Any protein surface that mixes oily side chains with polar groups poses a double problem: a binder has to bury the former without stranding the latter away from water. Here the surface belongs to the Altered inheritance of mitochondria protein 19 homolog from Schizosaccharomyces, and the binder is a nanobody. All structures and binding outcomes below come from computation, and none has been measured.

The target sequence is: MENKELRKSYFQRIYQSYIPAYAFGGALIASVPRAFKRPYGGPFVPGCLLCGGFNAIGGLAIASGDLTNGSGICTAWSIAYLMINATKSIKSFRLYPIALTTFATANAVGYGKTFMNEY

The starting nanobody is: QVQLVESGGGLVQAGGSLRLSCAASGFTFSIYAMHWYRQAPGKEREWVAAISFFFGGTHYADSVKGRFTISRDNAKNTVYLQMNSLKPEDTAVYYCNVKRYDSYGYAYHYWGQGTQVTVSS

Co-folded model of the target and the binder:
Amino acid sequence: MENKELRKSYFQRIYQSYIPAYAFGGALIASVPRAFKRPYGGPFVPGCLLCGGFNAIGGLAIASGDLTNGSGICTAWSIAYLMINATKSIKSFRLYPIALTTFATANAVGYGKTFMNEY
Amino acid sequence: QVQLVESGGGLVQAGGSLRLSCAASGFTFSIYAMHWYRQAPGKEREWVAAISFFFGGTHYADSVKGRFTISRDNAKNTVYLQMNSLKPEDTAVYYCNVKRYDSYGYAYHYWGQGTQVTVSS
């Protein structure tokens, strides 16, 4: 195995995979009941469905061999999630919104690096 | 089992056109991106074009942009490469490819047998 490939971090390699996209998208879709009741610091229902759905689409694109478009989709929609939700989630002091924001940050960074390396 | 069968290659004069076909089986064609690669004698295999399964989805290498057009027909499980304004440097074996990424981030490639395209000056 090439030293360059051995030096590639687990973090960077996992962001060539569909798993973080599906996990984040699934978490957002699973957040819909909470968003209906009381989103308190967390995403509203449209945000759950749009950001969740497009992360799932990005994950499907990666699984189907289109890493460039898939990573780009996941990056854009993770950033969109952060723009809308990061401040209110942090200020909420609630584990659930903070965890979603942390996940979105990791995906934005990880898929963002993958997208930039794909050109 | 995944099978990709290329056809349509041949000998053509510079400036001419060819249309390559790749018949696919053994997987759900309509939800996979498809790729064309080529390998000239003594050179590394190079990517030529890609077509995604969803909107917005054709991409080309700079060396072929504007001359080659990739398309797909999901009803026939077939991807096409229309090659116009052919140049002698386009001479290569052209390969159809489908790939997937696993849960660990590794890519797996499936290749056809290839079809020879020869462009005479």
């Amino acid at each position: 195995m090439e030293n360059k490939e051995l030096r590639k971090s687990y973090f960077q390699r996992i962001y060539q995979s569909y798993i973080p996209a599906y996990a984040f998208g699934g978490a957002l879709i699973a957040s819909v009941p909470r968003a209906f009741k009381r989103p308190y610091g967390g995403p509203f229902v449209p945000g759950c469905l749009l950001c969740g759905g497009f992360n799932a689409i990005g994950g499907l694109a990666i699984a189907s061999g289109d890493l460039t478009n898939g990573s780009g989709i996941c990056t854009a929609w993770s950033i969109a999630y952060l723009m809308i939700n990061a401040t209110k989630s942090i200020k909420s002091f609630r584990l659930y919104p903070i965890a979603l924001t942390t996940f979105a940050t990791a995906n934005a960074v990880g898929y963002g690096k993958t997208f930039m390396n794909e050109y | 089992q995944v099978q990709l069968v290329e056809s349509g290659g041949g000998l053509v004069q510079a400036g001419g056109s060819l249309r390559l076909s790749c018949a696919a089986s053994g997987f759900t064609f309509s939800i996979y991106a498809m790729h064309w690669y080529r390998q000239a004698p003594g050179k590394e295999r190079e990517w030529v074009a890609a077509i995604s399964f969803f909107f917005g989805g054709t991409h080309y290498a700079d060396s072929v942009k504007g001359r080659f057009t990739i398309s797909r027909d999901n009803a026939k499980n077939t991807v096409y490469l229309q090659m116009n304004s052919l140049k002698p440097e386009d001479t290569a074996v052209y390969y159809c490819n489908v790939k997937r990424y696993d849960s660990y981030g590794y890519a797996y490639h499936y290749w056809g047998q290839g079809t020879q395209v020869t462009v005479s000056s």

Numbering runs sequentially along each chain, with no antibody scheme. Each round mutates the nanobody and is judged against the incumbent, the best design so far. The starting design has no dependable docked position.

Round 1 puts arginine in place of Phe53, methionine in place of Phe54 and phenylalanine in place of His59, all in CDR2, and is predicted to impair binding. Neither version docks convincingly, so contacts cannot explain the difference.

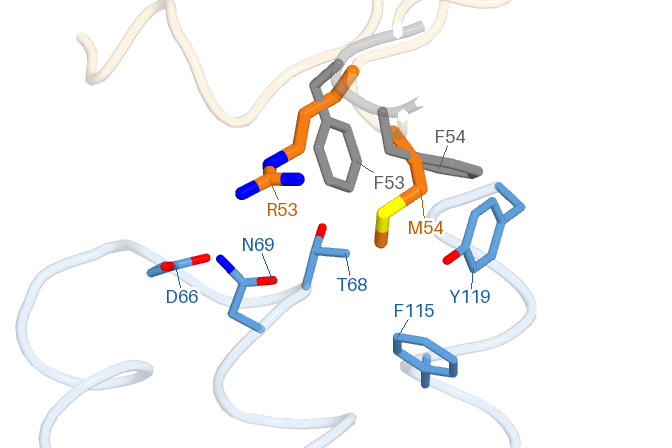
Arginine for Phe53 and methionine for Phe54 near target Asp66, Thr68 and Asn69, with the old binder overlaid on the new pose; old side chains are gray, new ones orange and target residues blue. Throughout, dashed lines are the polar contacts of just the one model drawn; some don't hold up in repeat predictions, and the text doesn't count them.

Round 2, tyrosine in place of His35 in CDR1, is predicted to stabilize the complex. A defined pose appears, with the tyrosine hydrogen bonding to the backbone of the target's Gly65. Its longer reach probably lets it find this exposed loop. Tyr35 is carried forward.

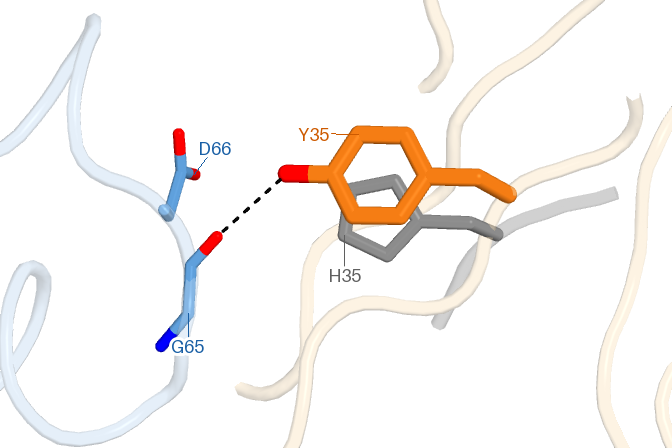
Tyrosine for His35, with target Gly65 and Asp66.

In round 3, asparagine in place of Gly105 in CDR3 is predicted to be severely damaging. The glycine's backbone hydrogen bonds to the target's Gln16, whereas the mutant has no reliable pose. A side chain may crowd this close approach.

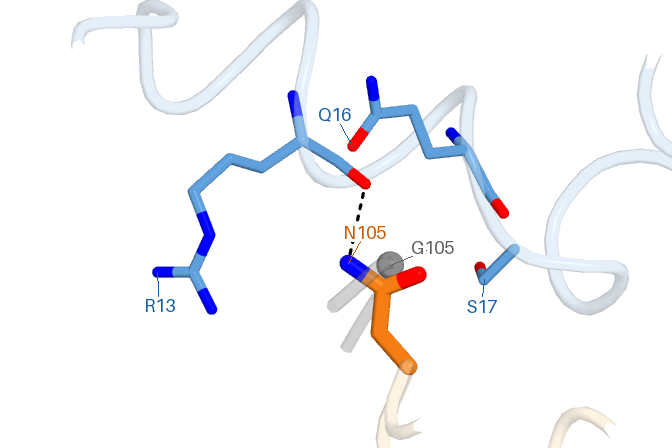
Asparagine for Gly105, with target Arg13, Gln16 and Ser17.

Round 4 tries histidine in place of Gly105 and is expected to reduce affinity sharply. The docking again becomes uncertain. Besides lacking room, the loop may need a backbone conformation that glycine adopts most easily.

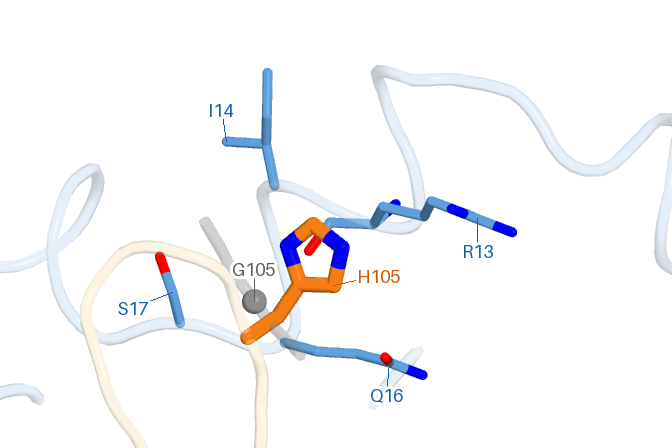
Histidine for Gly105, with target Arg13, Ile14, Gln16 and Ser17.

With arginine in place of Ser52 in CDR2, round 5 is predicted to bind more tightly. Serine hydrogen bonds to the target's Asp66, while arginine lies against it and forms a salt bridge, a likely source of the gain. Nearby, the nanobody's Ile31, Tyr32 and Phe54 pick up contacts with target Ser64, the Ala63 backbone and Leu60, respectively, although Phe53 leaves Ser64. Arg52 joins the incumbent.

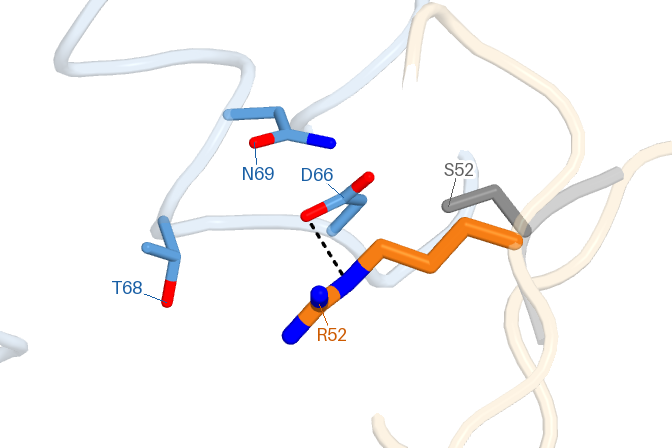
Arginine for Ser52, with target Asp66, Thr68 and Asn69.

Round 6 combines proline in place of Ile31, tyrosine in place of Ser103 and aspartate in place of Tyr106, and is predicted to destabilize the complex greatly. In the incumbent, Ile31 meets the target's Ser64, Ser103 sits against its Ser17, Tyr18 and Ile19, and Tyr106 rests on its Arg13. No credible pose survives, and any of the mutations could be responsible.

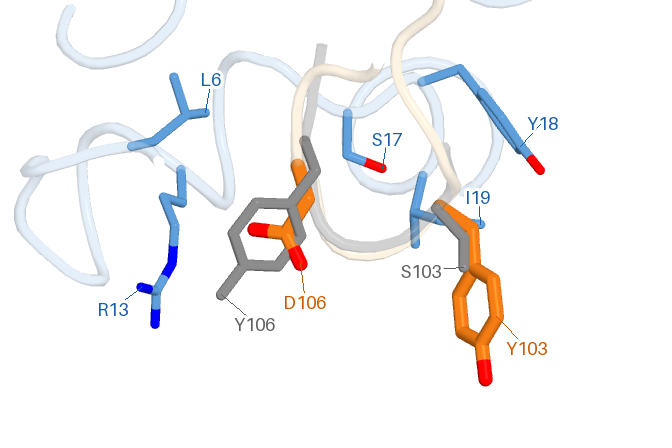
Tyrosine for Ser103 and aspartate for Tyr106, with target Arg13, Ser17, Tyr18 and Ile19.

Round 7, methionine in place of Phe54, is predicted to bind much more weakly. Phenylalanine covers the target's Ile57, Leu60 and Ala61, and its backbone hydrogen bonds to Asn69. Methionine keeps only Leu60 and Ala61, and CDR1 loses contacts with target Ala63 and Ser64, though the nanobody's Phe55 gains Ala61. A flexible chain may seat the loop less firmly.

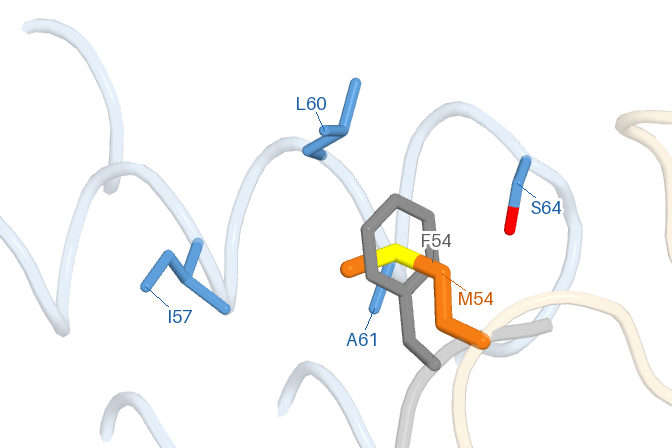
Methionine for Phe54, with target Ile57, Leu60, Ala61 and Ser64.

In round 8, glutamate in place of Phe55 is predicted to impair binding severely. The ring lies on the target's Ile57 and Ile73, and the mutant cannot be placed reliably. Burying a carboxylate against these hydrocarbons would probably be costly.

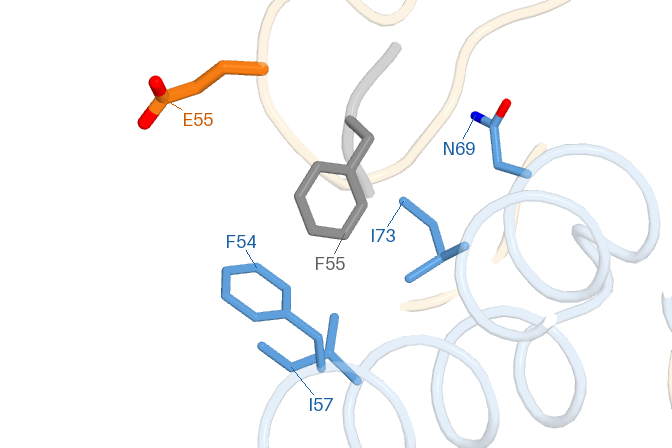
Glutamate for Phe55, overlaid on the earlier pose, with target Phe54, Ile57, Asn69 and Ile73.

Round 9 brings serine in place of Arg52, arginine in place of Tyr101 and proline in place of Tyr106, and is expected to reduce affinity greatly. It removes the salt bridge, the ring on target Arg13, and the ring spanning target Gln16, Ile62, Gly65 and Leu67. The pose becomes uncertain, and the effects cannot be separated.

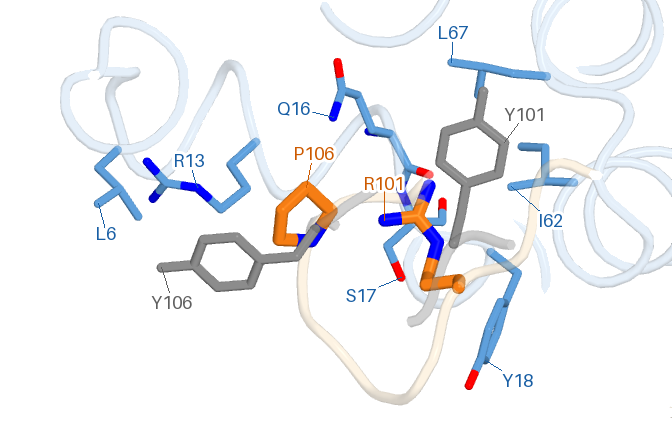
Arginine for Tyr101 and proline for Tyr106, overlaid on the earlier pose, with target Arg13, Gln16, Ile62 and Leu67.

Round 10, with leucine in place of Phe54, tyrosine in place of Phe55 and serine in place of Gly105, is predicted to be highly damaging. These look conservative, yet they disturb both the packing around target Ile57 and the approach to target Gln16, and no clear docking remains.

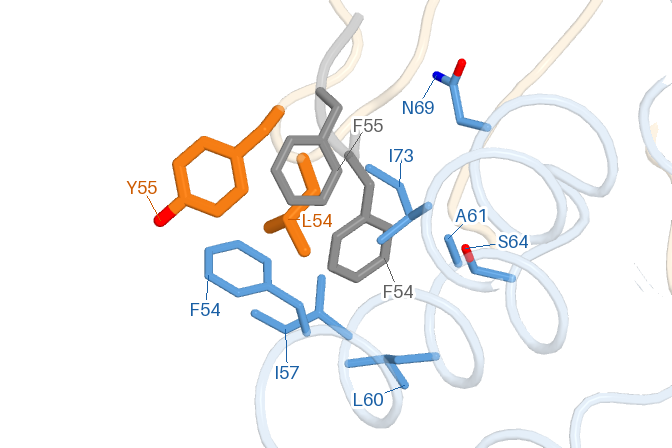
Leucine for Phe54 and tyrosine for Phe55, overlaid on the earlier pose, with target Ile57, Leu60, Ala61 and Ile73.

Round 11 uses serine in place of Phe55, histidine in place of Tyr104 and aspartate in place of Ala107, and is predicted to bind more weakly. Serine gives up the target's isoleucines and only grazes Asn69. Histidine, like tyrosine, skims target Arg13, Ile14 and Ser17. Where alanine brushes target Gln16, aspartate brings negative charge near Glu5. Lost packing and repulsion could both contribute.

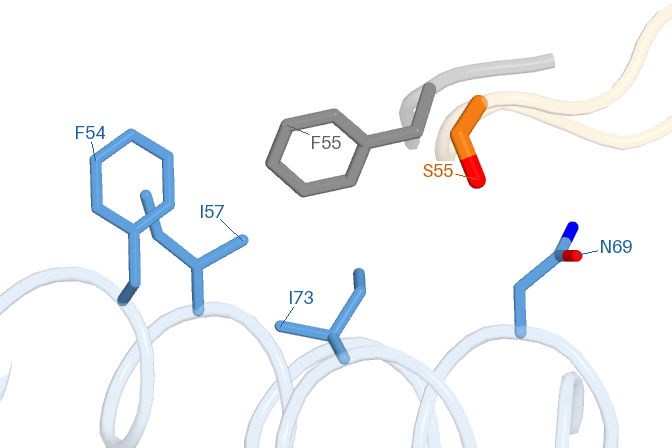
Serine for Phe55, with target Phe54, Ile57, Asn69 and Ile73.

In round 12, tryptophan in place of Ser103, threonine in place of Gly105 and tryptophan in place of Tyr106 are predicted to destabilize the complex substantially. The pose shifts. Trp106 spreads over target Tyr10, Arg13 and Ile14, and CDR2 adds contacts, but Trp103 keeps only Ile19, and the backbone bonds to target Ser17 and Gln16 disappear. The extra bulk seems a poor trade for the close fit.

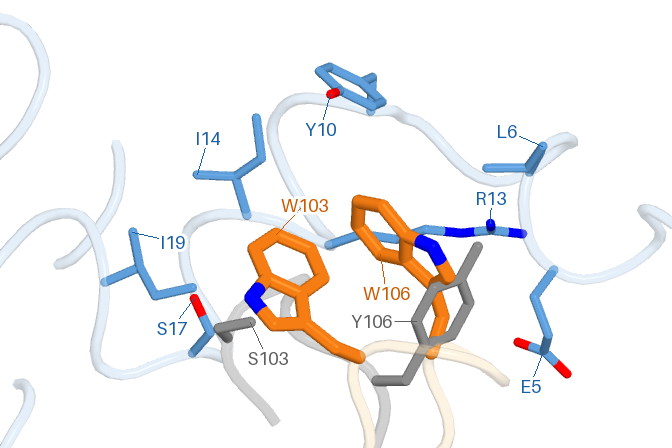
Tryptophans for Ser103 and Tyr106, with target Tyr10, Arg13, Ile14, Ser17 and Ile19.

Round 13 has aspartate in place of Tyr32, asparagine in place of Phe54 and glutamate in place of Gly105, and is predicted to bind far more weakly. No trustworthy pose emerges. Losing the rings against the target's Ile57 to Ser64 stretch could matter, as could losing the glycine.

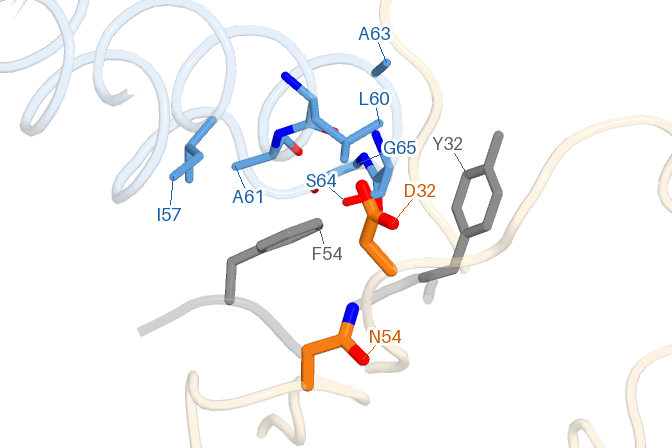
Aspartate for Tyr32 and asparagine for Phe54, overlaid on the earlier pose, with target Leu60, Ala61, Ala63 and Ser64.

Round 14 sets leucine in place of Ala33, glutamate in place of Asp102 and arginine in place of Tyr104, and is predicted to impair binding greatly. Leucine reaches target Gly65 and Asp66 but loses alanine's main-chain bond to Ser64. Glutamate loses aspartate's backbone bond to target Ser17, while position 104 stays peripheral. Longer side chains may hold the chains apart.

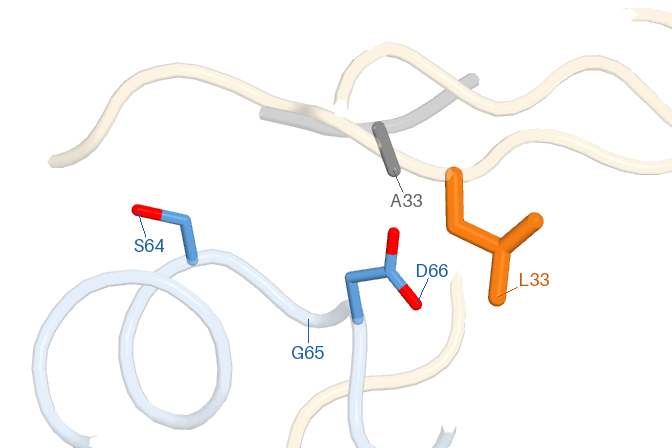
Leucine for Ala33, with target Ser64, Gly65 and Asp66.

For round 15, lysine in place of Tyr35, lysine in place of Arg52 and tryptophan in place of Phe55 are predicted to be very damaging. The partners of target Gly65, Asp66 and Ile57 all change, and the docking becomes unreliable. This does not show whether lysine alone could replace arginine.

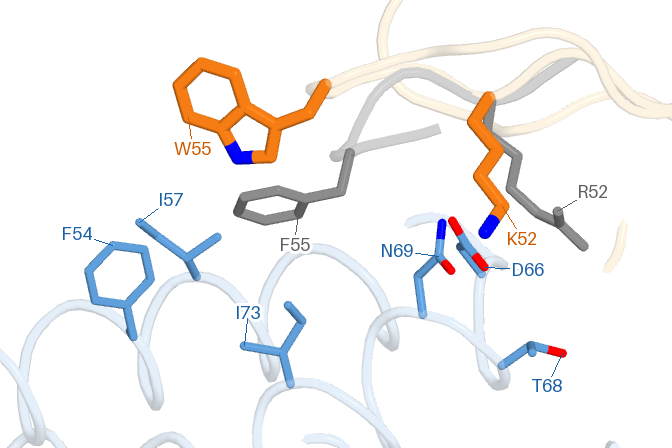
Lysine for Arg52 and tryptophan for Phe55, overlaid on the earlier pose, with target Ile57, Asp66, Asn69 and Ile73.

Round 16, glutamine in place of Arg52, is expected to reduce affinity steeply. Glutamine still lies on the target's Asp66 and hydrogen bonds to it and Asn69, but the salt bridge goes, along with some CDR1 contacts. Together with serine's result, this suggests that the charge matters.

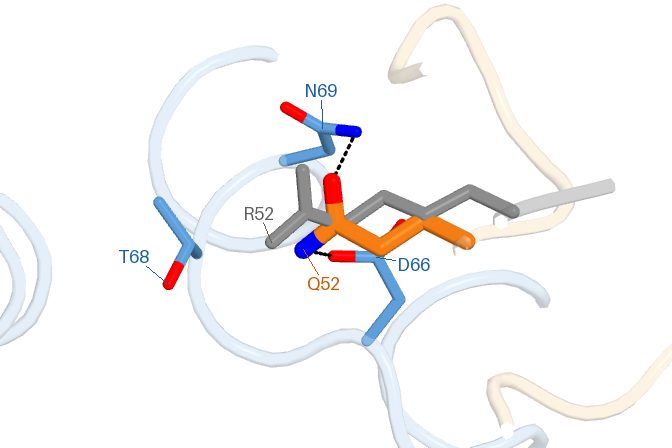
Glutamine for Arg52, with target Asp66, Thr68 and Asn69.

In round 17, aspartate in place of Ser103 is predicted to destabilize the complex severely, and no firm pose remains. Serine nestles against the target's Tyr18 and Ile19, where a larger, charged group probably fits poorly.

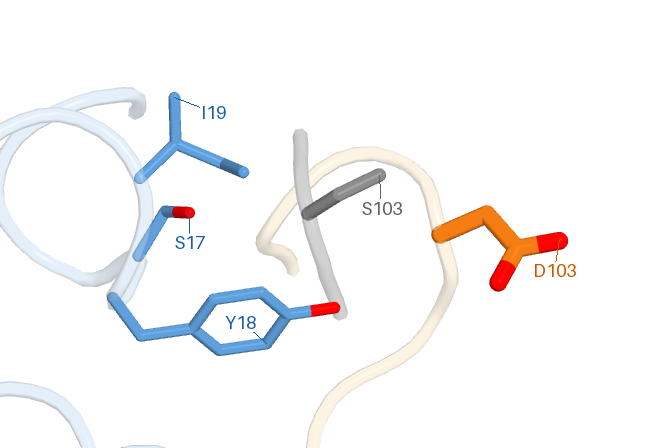
Aspartate for Ser103, overlaid on the earlier pose, with target Ser17, Tyr18 and Ile19.

Round 18 introduces isoleucine in place of Phe54, threonine in place of Gly57 and alanine in place of Ser103, and is predicted to improve binding. Alanine keeps serine's contacts, so the hydroxyl appears dispensable. Position 57 makes no lasting contact either way. Isoleucine holds target Leu60 and Ala61 but drops Ile57 and Asn69, and the nanobody's Phe53 regains target Ser64 as CDR1 loses some contacts. Methionine showed similar losses, so the contacts do not explain the gain. All three mutations are kept, with none individually credited.

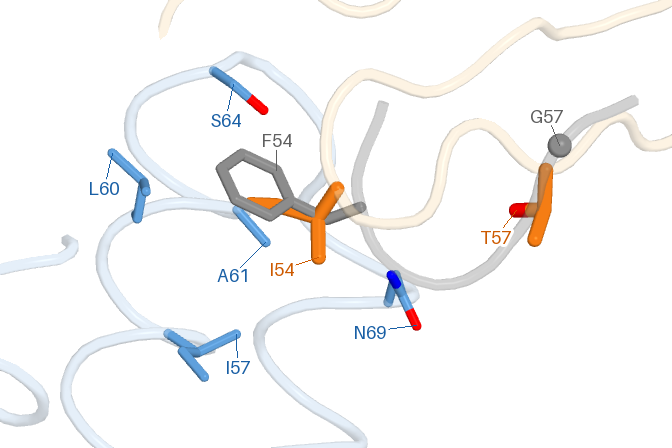
Isoleucine for Phe54 and threonine for Gly57, with target Ile57, Leu60, Ala61 and Asn69.

Round 19, serine in place of Gly105, is predicted to bind far more weakly. The pose with the backbone bond to target Gln16 gives way to uncertain docking, suggesting that even a small side chain is too much.

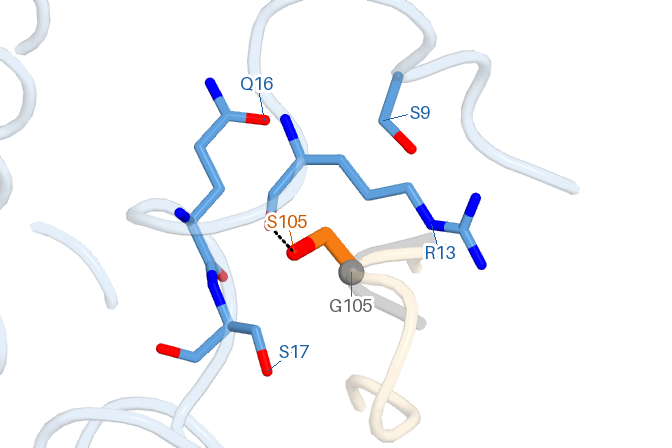
Serine for Gly105, with target Arg13, Gln16 and Ser17.

The best design overall comes from round 18 and carries Tyr35, Arg52, Ile54, Thr57 and Ala103. It is predicted to bind much more tightly than the start, with moderate confidence in the modelled interface.

Its sequence is: QVQLVESGGGLVQAGGSLRLSCAASGFTFSIYAMYWYRQAPGKEREWVAAIRFIFGTTHYADSVKGRFTISRDNAKNTVYLQMNSLKPEDTAVYYCNVKRYDAYGYAYHYWGQGTQVTVSS

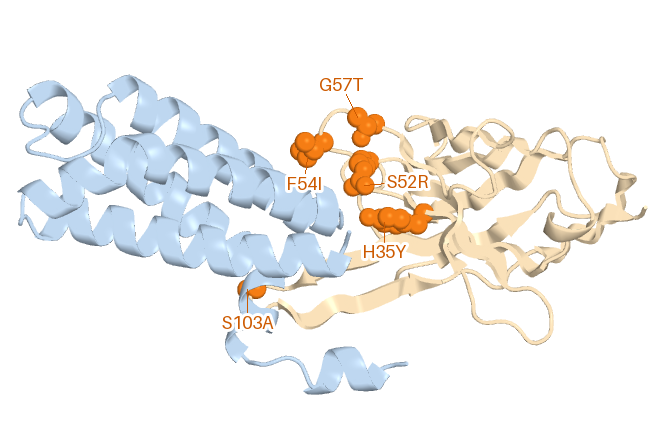
The final complex, with the target pale blue, the nanobody pale orange and side chains that differ from the start as orange spheres.

For this target, the predictions favor arginine at nanobody position 52 to pair with target Asp66, and tyrosine at 35 to reach the Gly65 backbone. They favor hydrophobic side chains at 53 to 55 over the target's Ile57, Leu60 and Ala61, here phenylalanine, isoleucine and phenylalanine. In CDR3 they favor glycine at 105 and a small, uncharged residue at 103, with the backbone bonding to target Gln16 and Ser17. The nanobody's Tyr32, Ala33, Tyr101, Asp102 and Tyr106 also carry the modelled interface, although none is tested alone. The predictions argue against any side chain at 105, acids at 55 or 103, methionine at 54, and a neutral replacement for Arg52.